# Reading a Nanobody Interface, One Change at a Time

The target is a DUF4258 domain-containing protein from Pseudomonadota, and the sequence shown may be only one domain of it. The binder is a nanobody, a single antibody domain that usually meets its target through three loops, CDR1, CDR2 and CDR3. Residues are numbered sequentially along each chain shown, so the nanobody numbers follow no antibody scheme.

Target sequence: MGQASISRIRDCIRSLNYAVSLHAAEGLDDDNLTIFDLESIILSGRIVERQRDHDWGERKYLIRGRTSDGREAEAAVKLGFDHITLVVITVYLV

Starting binder sequence: QVQLVETGGGLVQPGGSLRLSCTASGFPVRYLIMTWYRQAPGKQRELVAVIIGIGGRTNYTDSVRGRFTISRDNTKNMVYLQMNSLKPEDTAVYYCNVPDDDSWGQGTQVTVSS

Folding the sequences together gives this model.
Amino acid sequence: MGQASISRIRDCIRSLNYAVSLHAAEGLDDDNLTIFDLESIILSGRIVERQRDHDWGERKYLIRGRTSDGREAEAAVKLGFDHITLVVITVYLV
Amino acid sequence: QVQLVETGGGLVQPGGSLRLSCTASGFPVRYLIMTWYRQAPGKQRELVAVIIGIGGRTNYTDSVRGRFTISRDNTKNMVYLQMNSLKPEDTAVYYCNVPDDDSWGQGTQVTVSS
Repeated sequence: MGQASISRIRDCIRSLNYAVSLHAAEGLDDDNLTIFDLESIILSGRIVERQRDHDWGERKYLIRGRTSDGREAEAAVKLGFDHITLVVITVYLV
Repeated sequence: QVQLVETGGGLVQPGGSLRLSCTASGFPVRYLIMTWYRQAPGKQRELVAVIIGIGGRTNYTDSVRGRFTISRDNTKNMVYLQMNSLKPEDTAVYYCNVPDDDSWGQGTQVTVSS
């Protein structure tokens, strides 16, 4: 399957090829998390779930990792239609 | 919540230029997917330009490619649409928005008259 790997997801973060959705931006604020925490969650994390949008084959990935100060958190992400940009859909503490 | 306000519209002759501004509050635009849409009378709203997240990659609908430039000032939390070589077909209300936001502002009217 032409799915994203955790290595590819991390590369998006390292290359600054990512964006935060409006919903994820609100999630960061709700939990008092910074953009650096978001990057830490993804760079330290592993894929714990894969979700499928039945209509168009869009893949969403749940990444479990740690904030900059070590708290456990999850981020839901997808690759955009360009297959280059990582879109962060949600972020929350576990 | 992110609040977006469009300004800078006006009346301009064909071949002229205009710069639209989108003032954002509530979240840094540098992390968001920011879009410009337009809606001409009697037509559906259409995507014009996008600037994507930290990397700031841009894309445009074919009819404006090479004439319009989306950009932003992350310190002022503003997004811009520079419109050059304007044509009567560019006449529309222009909107700044983020994907999946169902809340639309009033937009800013651009009129290109011969």

Every verdict on binding here comes from a computed prediction about the interface, and the structures are computed too; nothing has been measured.

In the starting model, the binder sits on a largely nonpolar patch of the target, made of a strand (Y18 to V20), nearby helices (L22, A25, I35) and loops (L16, D82, T85). CDR1 lies along the strand: binder Y31 pairs backbone to backbone with target V20 and rests its ring against V20 and I35, while F27 covers V20 and A25 and I33 meets A19. In CDR2, I54 pairs through its backbone with Y18, I52 touches T85, and R57 forms a salt bridge with D82. CDR3 brings V98 and D101 to L22, which framework residue V2 also touches.

Each candidate below alters the best design so far, which at first is this starting design.

## 1. G55->R

Binder G55, in CDR2, has no side chain. It meets the target only through a backbone-to-backbone hydrogen bond with L16. The change puts a long, positively charged arginine there.

If G55->R is introduced into the binder, binding to the target is predicted to improve by a large margin. The backbone bond to L16 is gone, but the R55 side chain now hydrogen-bonds to the backbone of S15 and lies against N17. A likely reason is that a long polar side chain reaches polar partners that glycine cannot. R55 is carried forward.

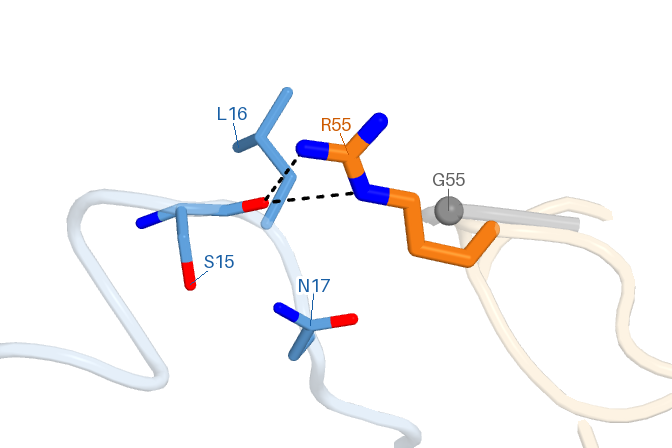
Close-up of G55->R near target residues S15, L16 and N17, with the old side chain in gray, the new one in orange and the target's residues in blue. Each close-up shows one of several predicted models, with close polar atoms joined by dashes; the discussion ignores those that don't recur across predictions.

## 2. I54->G

Next to R55 is I54, whose side chain covers target L16 and Y18 while its backbone pairs with Y18. The change to glycine removes that side chain.

With I54->G, predicted binding weakens greatly, so the best design so far keeps I54. The backbone bond to Y18 survives, and binder Y31 now touches Y18 as well. What disappears is the nonpolar side chain over L16 and Y18, and its loss probably accounts for the drop: the backbone bond alone does not seem to be enough.

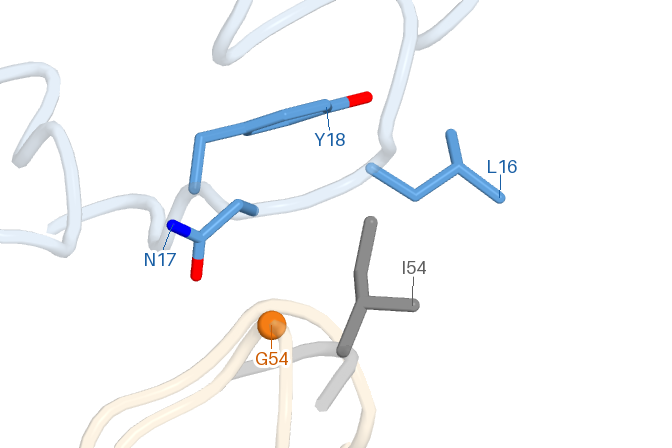
Close-up of I54->G near target residues L16, N17 and Y18.

## 3. Y31->D

Binder Y31 is central to CDR1. Its backbone pairs with target V20, and its ring rests on V20 and I35. The change swaps the aromatic ring for a short, negatively charged side chain.

Benchmarked against the best design so far, the Y31->D variant is predicted to rank far lower for binding, and Y31 stays. The model does not place this variant reliably, so its contacts cannot be read. One plausible reason is that a negative charge suits the nonpolar surroundings of V20 and I35 poorly.

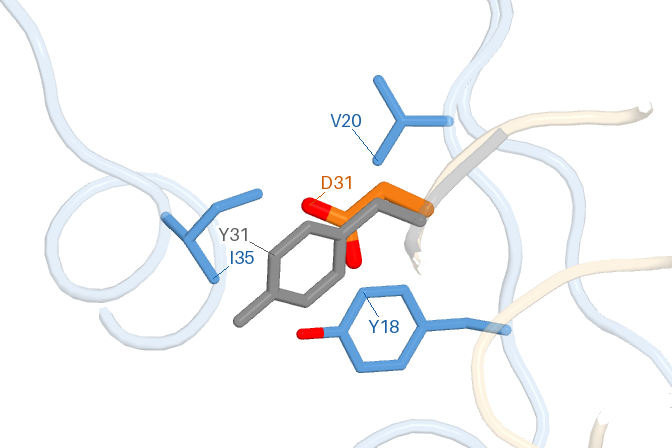
Close-up of Y31->D, laid onto the earlier design's pose, near target residues Y18, V20 and I35.

## 4. D101->S

In CDR3, the negatively charged D101 sits against target L22, a nonpolar leucine. The change replaces it with serine, which is smaller and uncharged.

According to the prediction, the D101->S variant binds the target better than the best design so far, a plain gain. S101 now makes only slight contact with L22. The benefit may therefore come less from a new interaction than from removing a charge beside a greasy residue. S101 joins R55 in the best design so far.

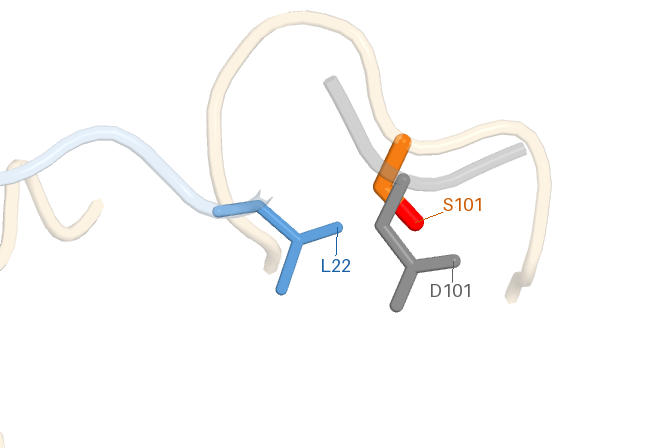
Close-up of D101->S near target residue L22.

## 5. L32->F

Binder L32, in CDR1, only grazes target V20, S21 and A25. The change gives it a larger, aromatic side chain.

From what the model says, L32->F likely diminishes binding, by a plain margin, so L32 remains. The new contacts look attractive at first: F32 reaches L22 and A25, and D100 gains hydrogen bonds to the backbone of L22 and H23. But neighboring F27 loses its contacts with V20 and L28. Perhaps the bulkier ring crowds F27, at a cost the gains do not cover.

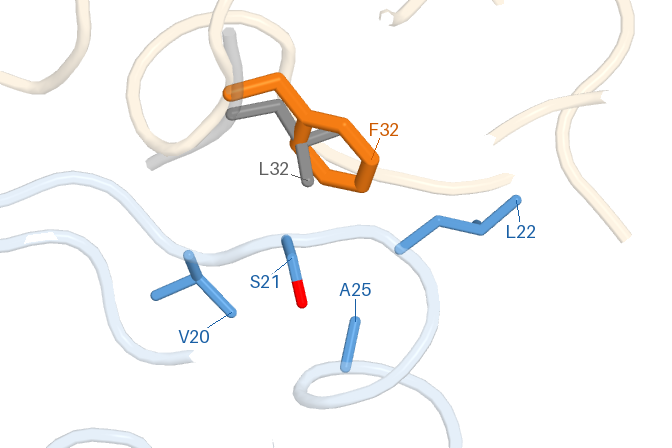
Close-up of L32->F near target residues V20, S21, L22 and A25.

## 6. Y31->F + I52->Y

Two changes come together here. Y31->F keeps the ring that rests on target V20 and I35 but removes its hydroxyl group. I52->Y, in CDR2, replaces a nonpolar side chain lying against T85 with a larger aromatic one.

If Y31->F + I52->Y is introduced into the binder, binding to the target is predicted to weaken greatly, and both original residues stay. Yet the listed contacts are the same: F31 still pairs with V20 and covers V20 and I35, and Y52 still meets T85. The contacts do not explain the fall, and the pair cannot show which change is responsible.

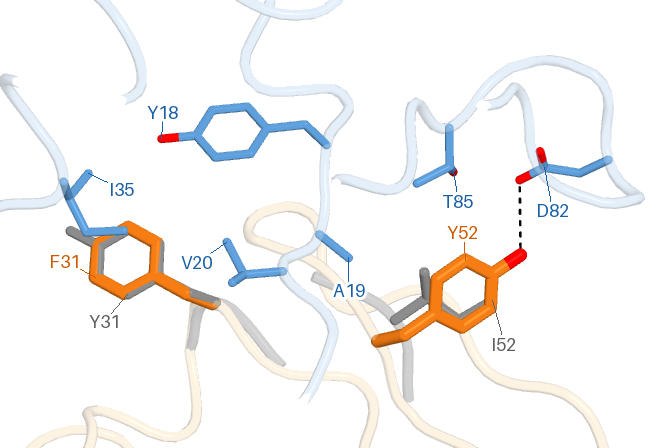
Close-up of Y31->F and I52->Y near target residues Y18, A19, V20, I35, D82 and T85.

## 7. F27->I + L32->V

Both changes trim nonpolar side chains in CDR1. F27 lies over target V20, A25 and L28, while L32 has only light contact with V20, S21 and A25.

With F27->I + L32->V, binding is expected to weaken plainly, and neither change is kept. I27 touches L22 and A25 but no longer V20 or L28, and V32 only skims A19 and V20. Elsewhere, R55 gains contact with L16 and I33 loses V87. Smaller side chains probably cover this nonpolar surface less well, though the two changes cannot be separated.

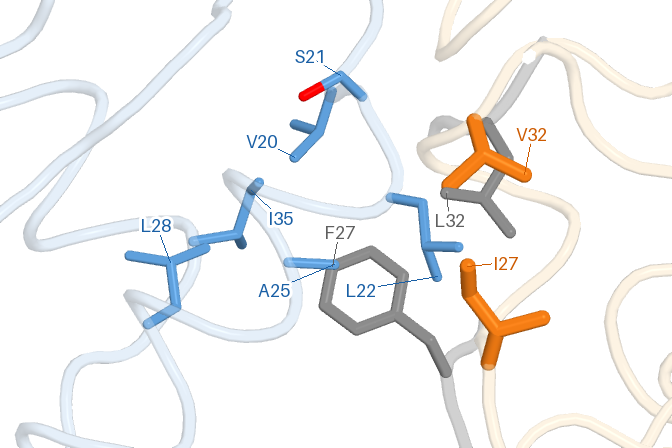
Close-up of F27->I and L32->V near target residues V20, S21, L22, A25, L28 and I35.

## 8. R57->F

At the edge of CDR2, the positively charged R57 forms a salt bridge with the negatively charged target residue D82. The change puts a nonpolar aromatic ring in its place.

Benchmarked against the best design so far, the R57->F variant is predicted to rank lower for binding, a plain loss, and R57 stays. F57 rests on I84, and R55 picks up a hydrogen bond to N17, but the bridge to D82 is gone. Phenylalanine's side chain cannot replace that polar interaction, which may be why the candidate falls behind.

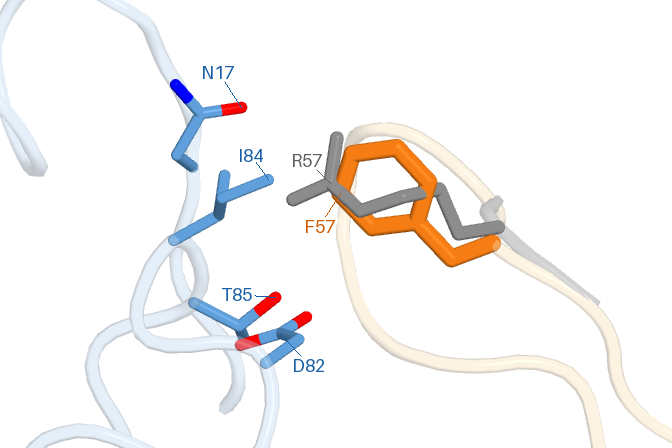
Close-up of R57->F near target residues N17, D82, I84 and T85.

## 9. F27->M + R55->Q

This candidate alters two loops. F27->M replaces the CDR1 ring over target V20, A25 and L28 with a flexible nonpolar chain. R55->Q swaps the charged CDR2 residue, bonded to the backbone of S15 and resting on N17, for a shorter, neutral one.

According to the prediction, the F27->M + R55->Q variant binds the target much worse than the best design so far, which is unchanged. Q55 keeps the bond to S15 and the contact with N17, and adds L16. M27, however, touches only A25. The thinner nonpolar cover at 27 may contribute, but the paired test cannot clear R55->Q of blame.

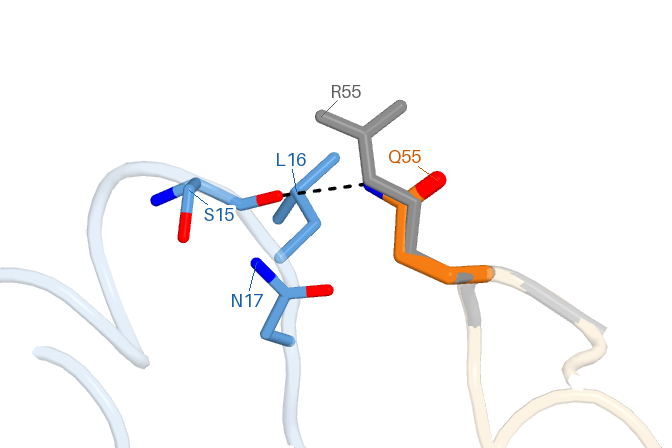
Close-up of R55->Q near target residues S15, L16 and N17.

## 10. R55->Y

Here position 55 changes alone. R55, bonded to the backbone of target S15 and resting on N17, becomes tyrosine, which is aromatic and uncharged but still has a polar group.

From what the model says, R55->Y likely diminishes binding, and by a large margin, so R55 stays. Y55 keeps both of the arginine's contacts, so they cannot explain the result. The differences lie nearby: I52 now touches F81, and I54 loses its backbone bond with Y18. That lost strand-like pairing may be part of the cost.

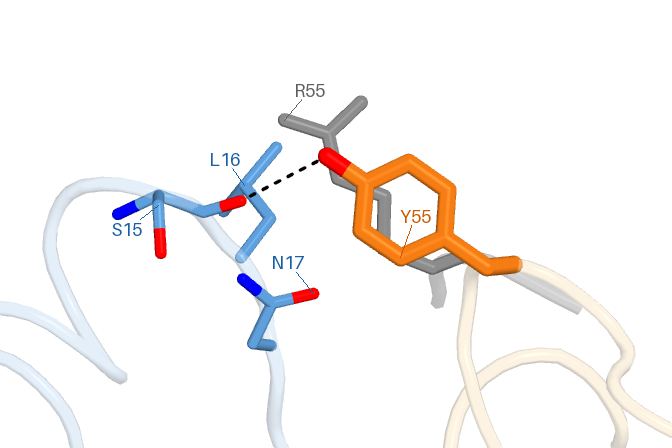
Close-up of R55->Y near target residues S15, L16 and N17.

## 11. Y31->K + I54->L

Y31 pairs with target V20 and covers V20 and I35; I54 pairs with Y18 and covers L16 and Y18. The first change brings in a flexible, positively charged chain, and the second a nonpolar side chain of the same size but a different shape.

If Y31->K + I54->L is introduced into the binder, binding to the target is predicted to weaken greatly, and both changes are dropped. The modelled placement is too uncertain for contacts to be read. A charged lysine is probably a poor substitute for an aromatic ring near V20 and I35, but the share owed to I54->L is unknown.

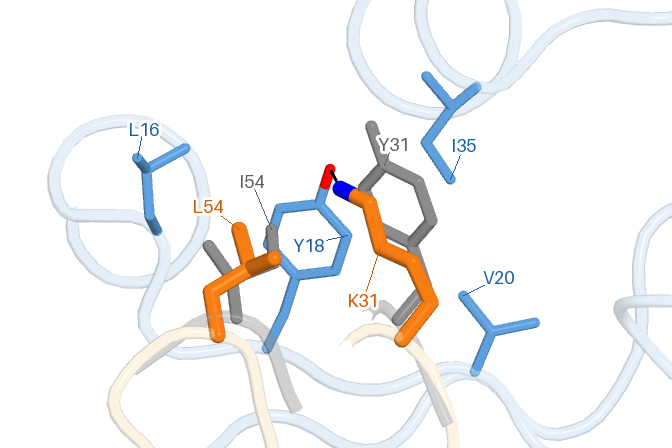
Close-up of Y31->K and I54->L near target residues L16, Y18, V20 and I35.

## 12. L32->Y + I54->L + R57->S

Three changes arrive together. L32, lightly touching target V20, S21 and A25, becomes a larger, more polar aromatic. I54, which covers L16 and Y18 and pairs with Y18, becomes leucine. R57, bridged to D82, becomes a short, neutral serine.

With L32->Y + I54->L + R57->S, predicted binding weakens greatly, and the best design so far stands. Again the model gives no dependable placement, so no new contacts can be described. Serine cannot form the salt bridge to D82, which may matter, but the blame cannot be divided among the three.

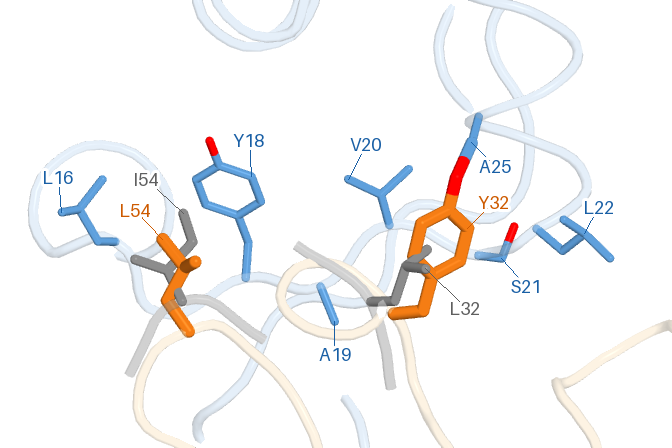
Close-up of L32->Y and I54->L near target residues L16, Y18, A19, V20, S21, L22 and A25.

## 13. I54->G

This change was seen in candidate 2, but the background now also carries S101. I54 still covers target L16 and Y18 and pairs with Y18 through its backbone.

Benchmarked against the best design so far, the I54->G variant is predicted to rank far lower for binding, and I54 stays. As before, G54 keeps the backbone bond and Y31 gains contact with Y18. The same inference holds: the missing side chain is probably what hurts, and S101 does not alter that.

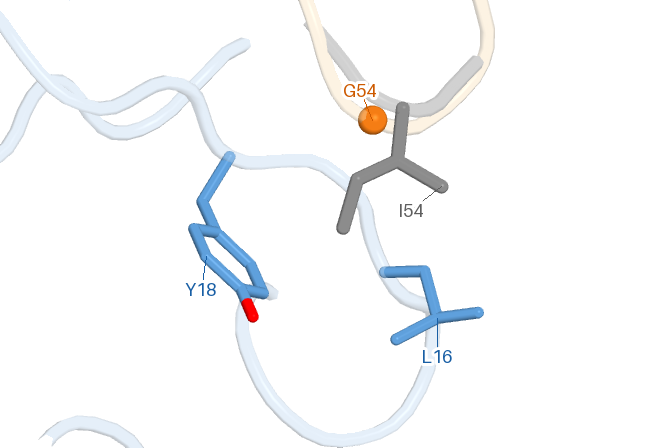
Close-up of I54->G near target residues L16 and Y18.

## 14. M34->I + D102->S

Neither residue has a lasting contact with the target. M34->I, in CDR1, exchanges one nonpolar side chain for another; D102->S, in CDR3, removes a negative charge.

According to the prediction, the M34->I + D102->S variant binds the target better than the best design so far, a plain gain. I34 and S102 still make no steady contact themselves. Instead, neighboring D100 now rests on L22 and hydrogen-bonds to the backbone of L22 and H23. Those contacts may help, though which change brings them about is unresolved. Both are carried forward.

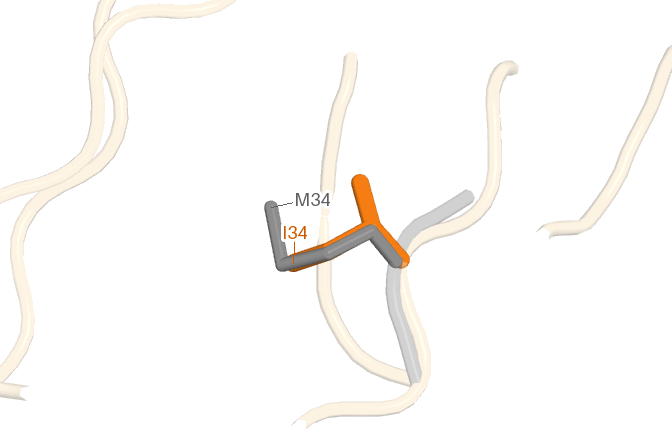
Close-up of M34->I, with no target residue close enough to be drawn.

## 15. D100->G

In the new best design, the D100 side chain touches target S21 and L22 and hydrogen-bonds to the backbone of L22 and H23. The change to glycine removes it.

From what the model says, D100->G likely diminishes binding, by a plain margin, so D100 stays. G100 has no steady contact with the target. Since this is a single change, the lost hydrogen bonds are a reasonable explanation.

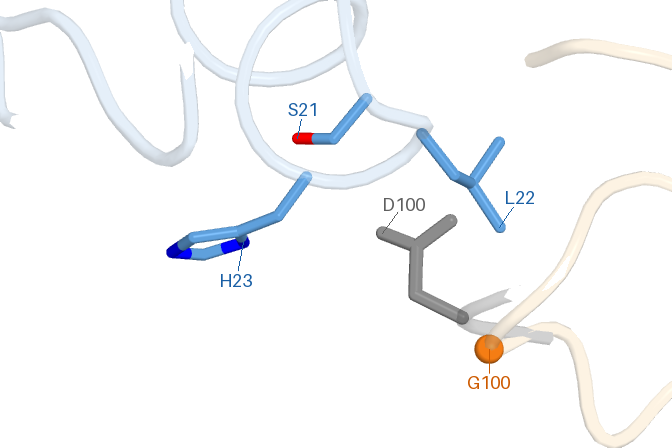
Close-up of D100->G near target residues S21, L22 and H23.

## 16. I54->Y + R57->Q + V98->L

I54 covers target L16 and Y18 and pairs with Y18; here it becomes a larger aromatic. R57, bridged to D82 and resting on I84, becomes neutral but still polar. V98, against L22 in CDR3, becomes a slightly larger nonpolar residue.

If I54->Y + R57->Q + V98->L is introduced into the binder, binding to the target is predicted to improve, by a plain margin. Y54 keeps the backbone bond to Y18 and the contact with L16, Q57 trades the salt bridge for a hydrogen bond to T85, and L98 still meets L22. I52 loses T85. Position 57 may simply need a polar partner rather than a charge, but the three changes share the credit. All are carried forward.

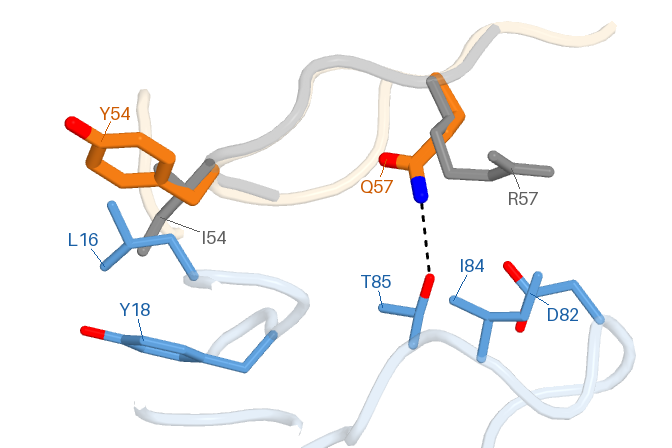
Close-up of I54->Y and R57->Q near target residues L16, Y18, D82, I84 and T85.

## What this target wants from a binder

The overall best is the design from candidate 16, predicted to bind far better than the start. It carries M34->I, I54->Y, G55->R, R57->Q, V98->L, D101->S and D102->S.

Final binder sequence: QVQLVETGGGLVQPGGSLRLSCTASGFPVRYLIITWYRQAPGKQRELVAVIIGYRGQTNYTDSVRGRFTISRDNTKNMVYLQMNSLKPEDTAVYYCNLPDSSSWGQGTQVTVSS

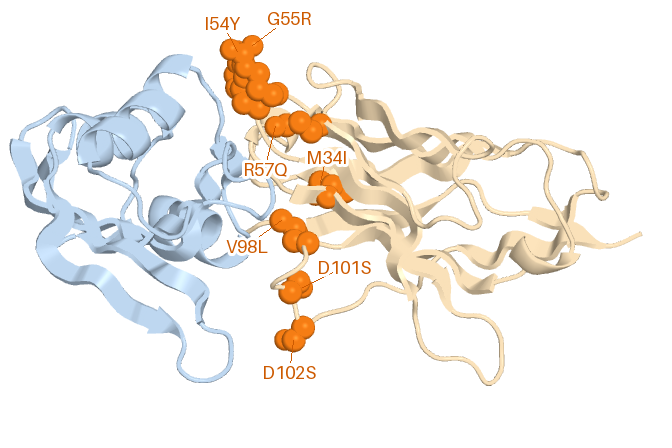
The whole final complex, with the target in pale blue, the binder in pale orange and the side chains that differ from the start as orange spheres.

The predictions favor a nonpolar center with selected polar contacts around it. In CDR1, they favor tyrosine at 31, over target V20 and I35; aspartate fares far worse alone, and lysine and phenylalanine do so in combinations. Phenylalanine at 27 also looks worth keeping, although its replacements were tested only alongside other changes. Leucine at 32 is best left alone, since a larger phenylalanine there costs binding.

In CDR2, position 54 needs a substantial side chain over L16 as well as its backbone bond to Y18. Glycine fails in both backgrounds, while tyrosine appears in a successful combination. Arginine is the favored choice at 55, near S15 and N17. Tyrosine makes the same direct contacts yet fares far worse, so contacts alone do not explain the preference. Position 57 seems to want a polar side chain near D82 and T85: phenylalanine loses ground, while glutamine is accepted within a winning trio.

In CDR3, the value of a negative charge depends on its position. D100 earns its place through hydrogen bonds to the backbone of L22 and H23, whereas D101, beside the nonpolar L22, is better as serine. A nonpolar residue at 98 suits L22, with leucine's advantage over valine still untested on its own. The main things to avoid are charges facing the nonpolar patch, lost side-chain cover at 54, and judging a change by its contacts alone.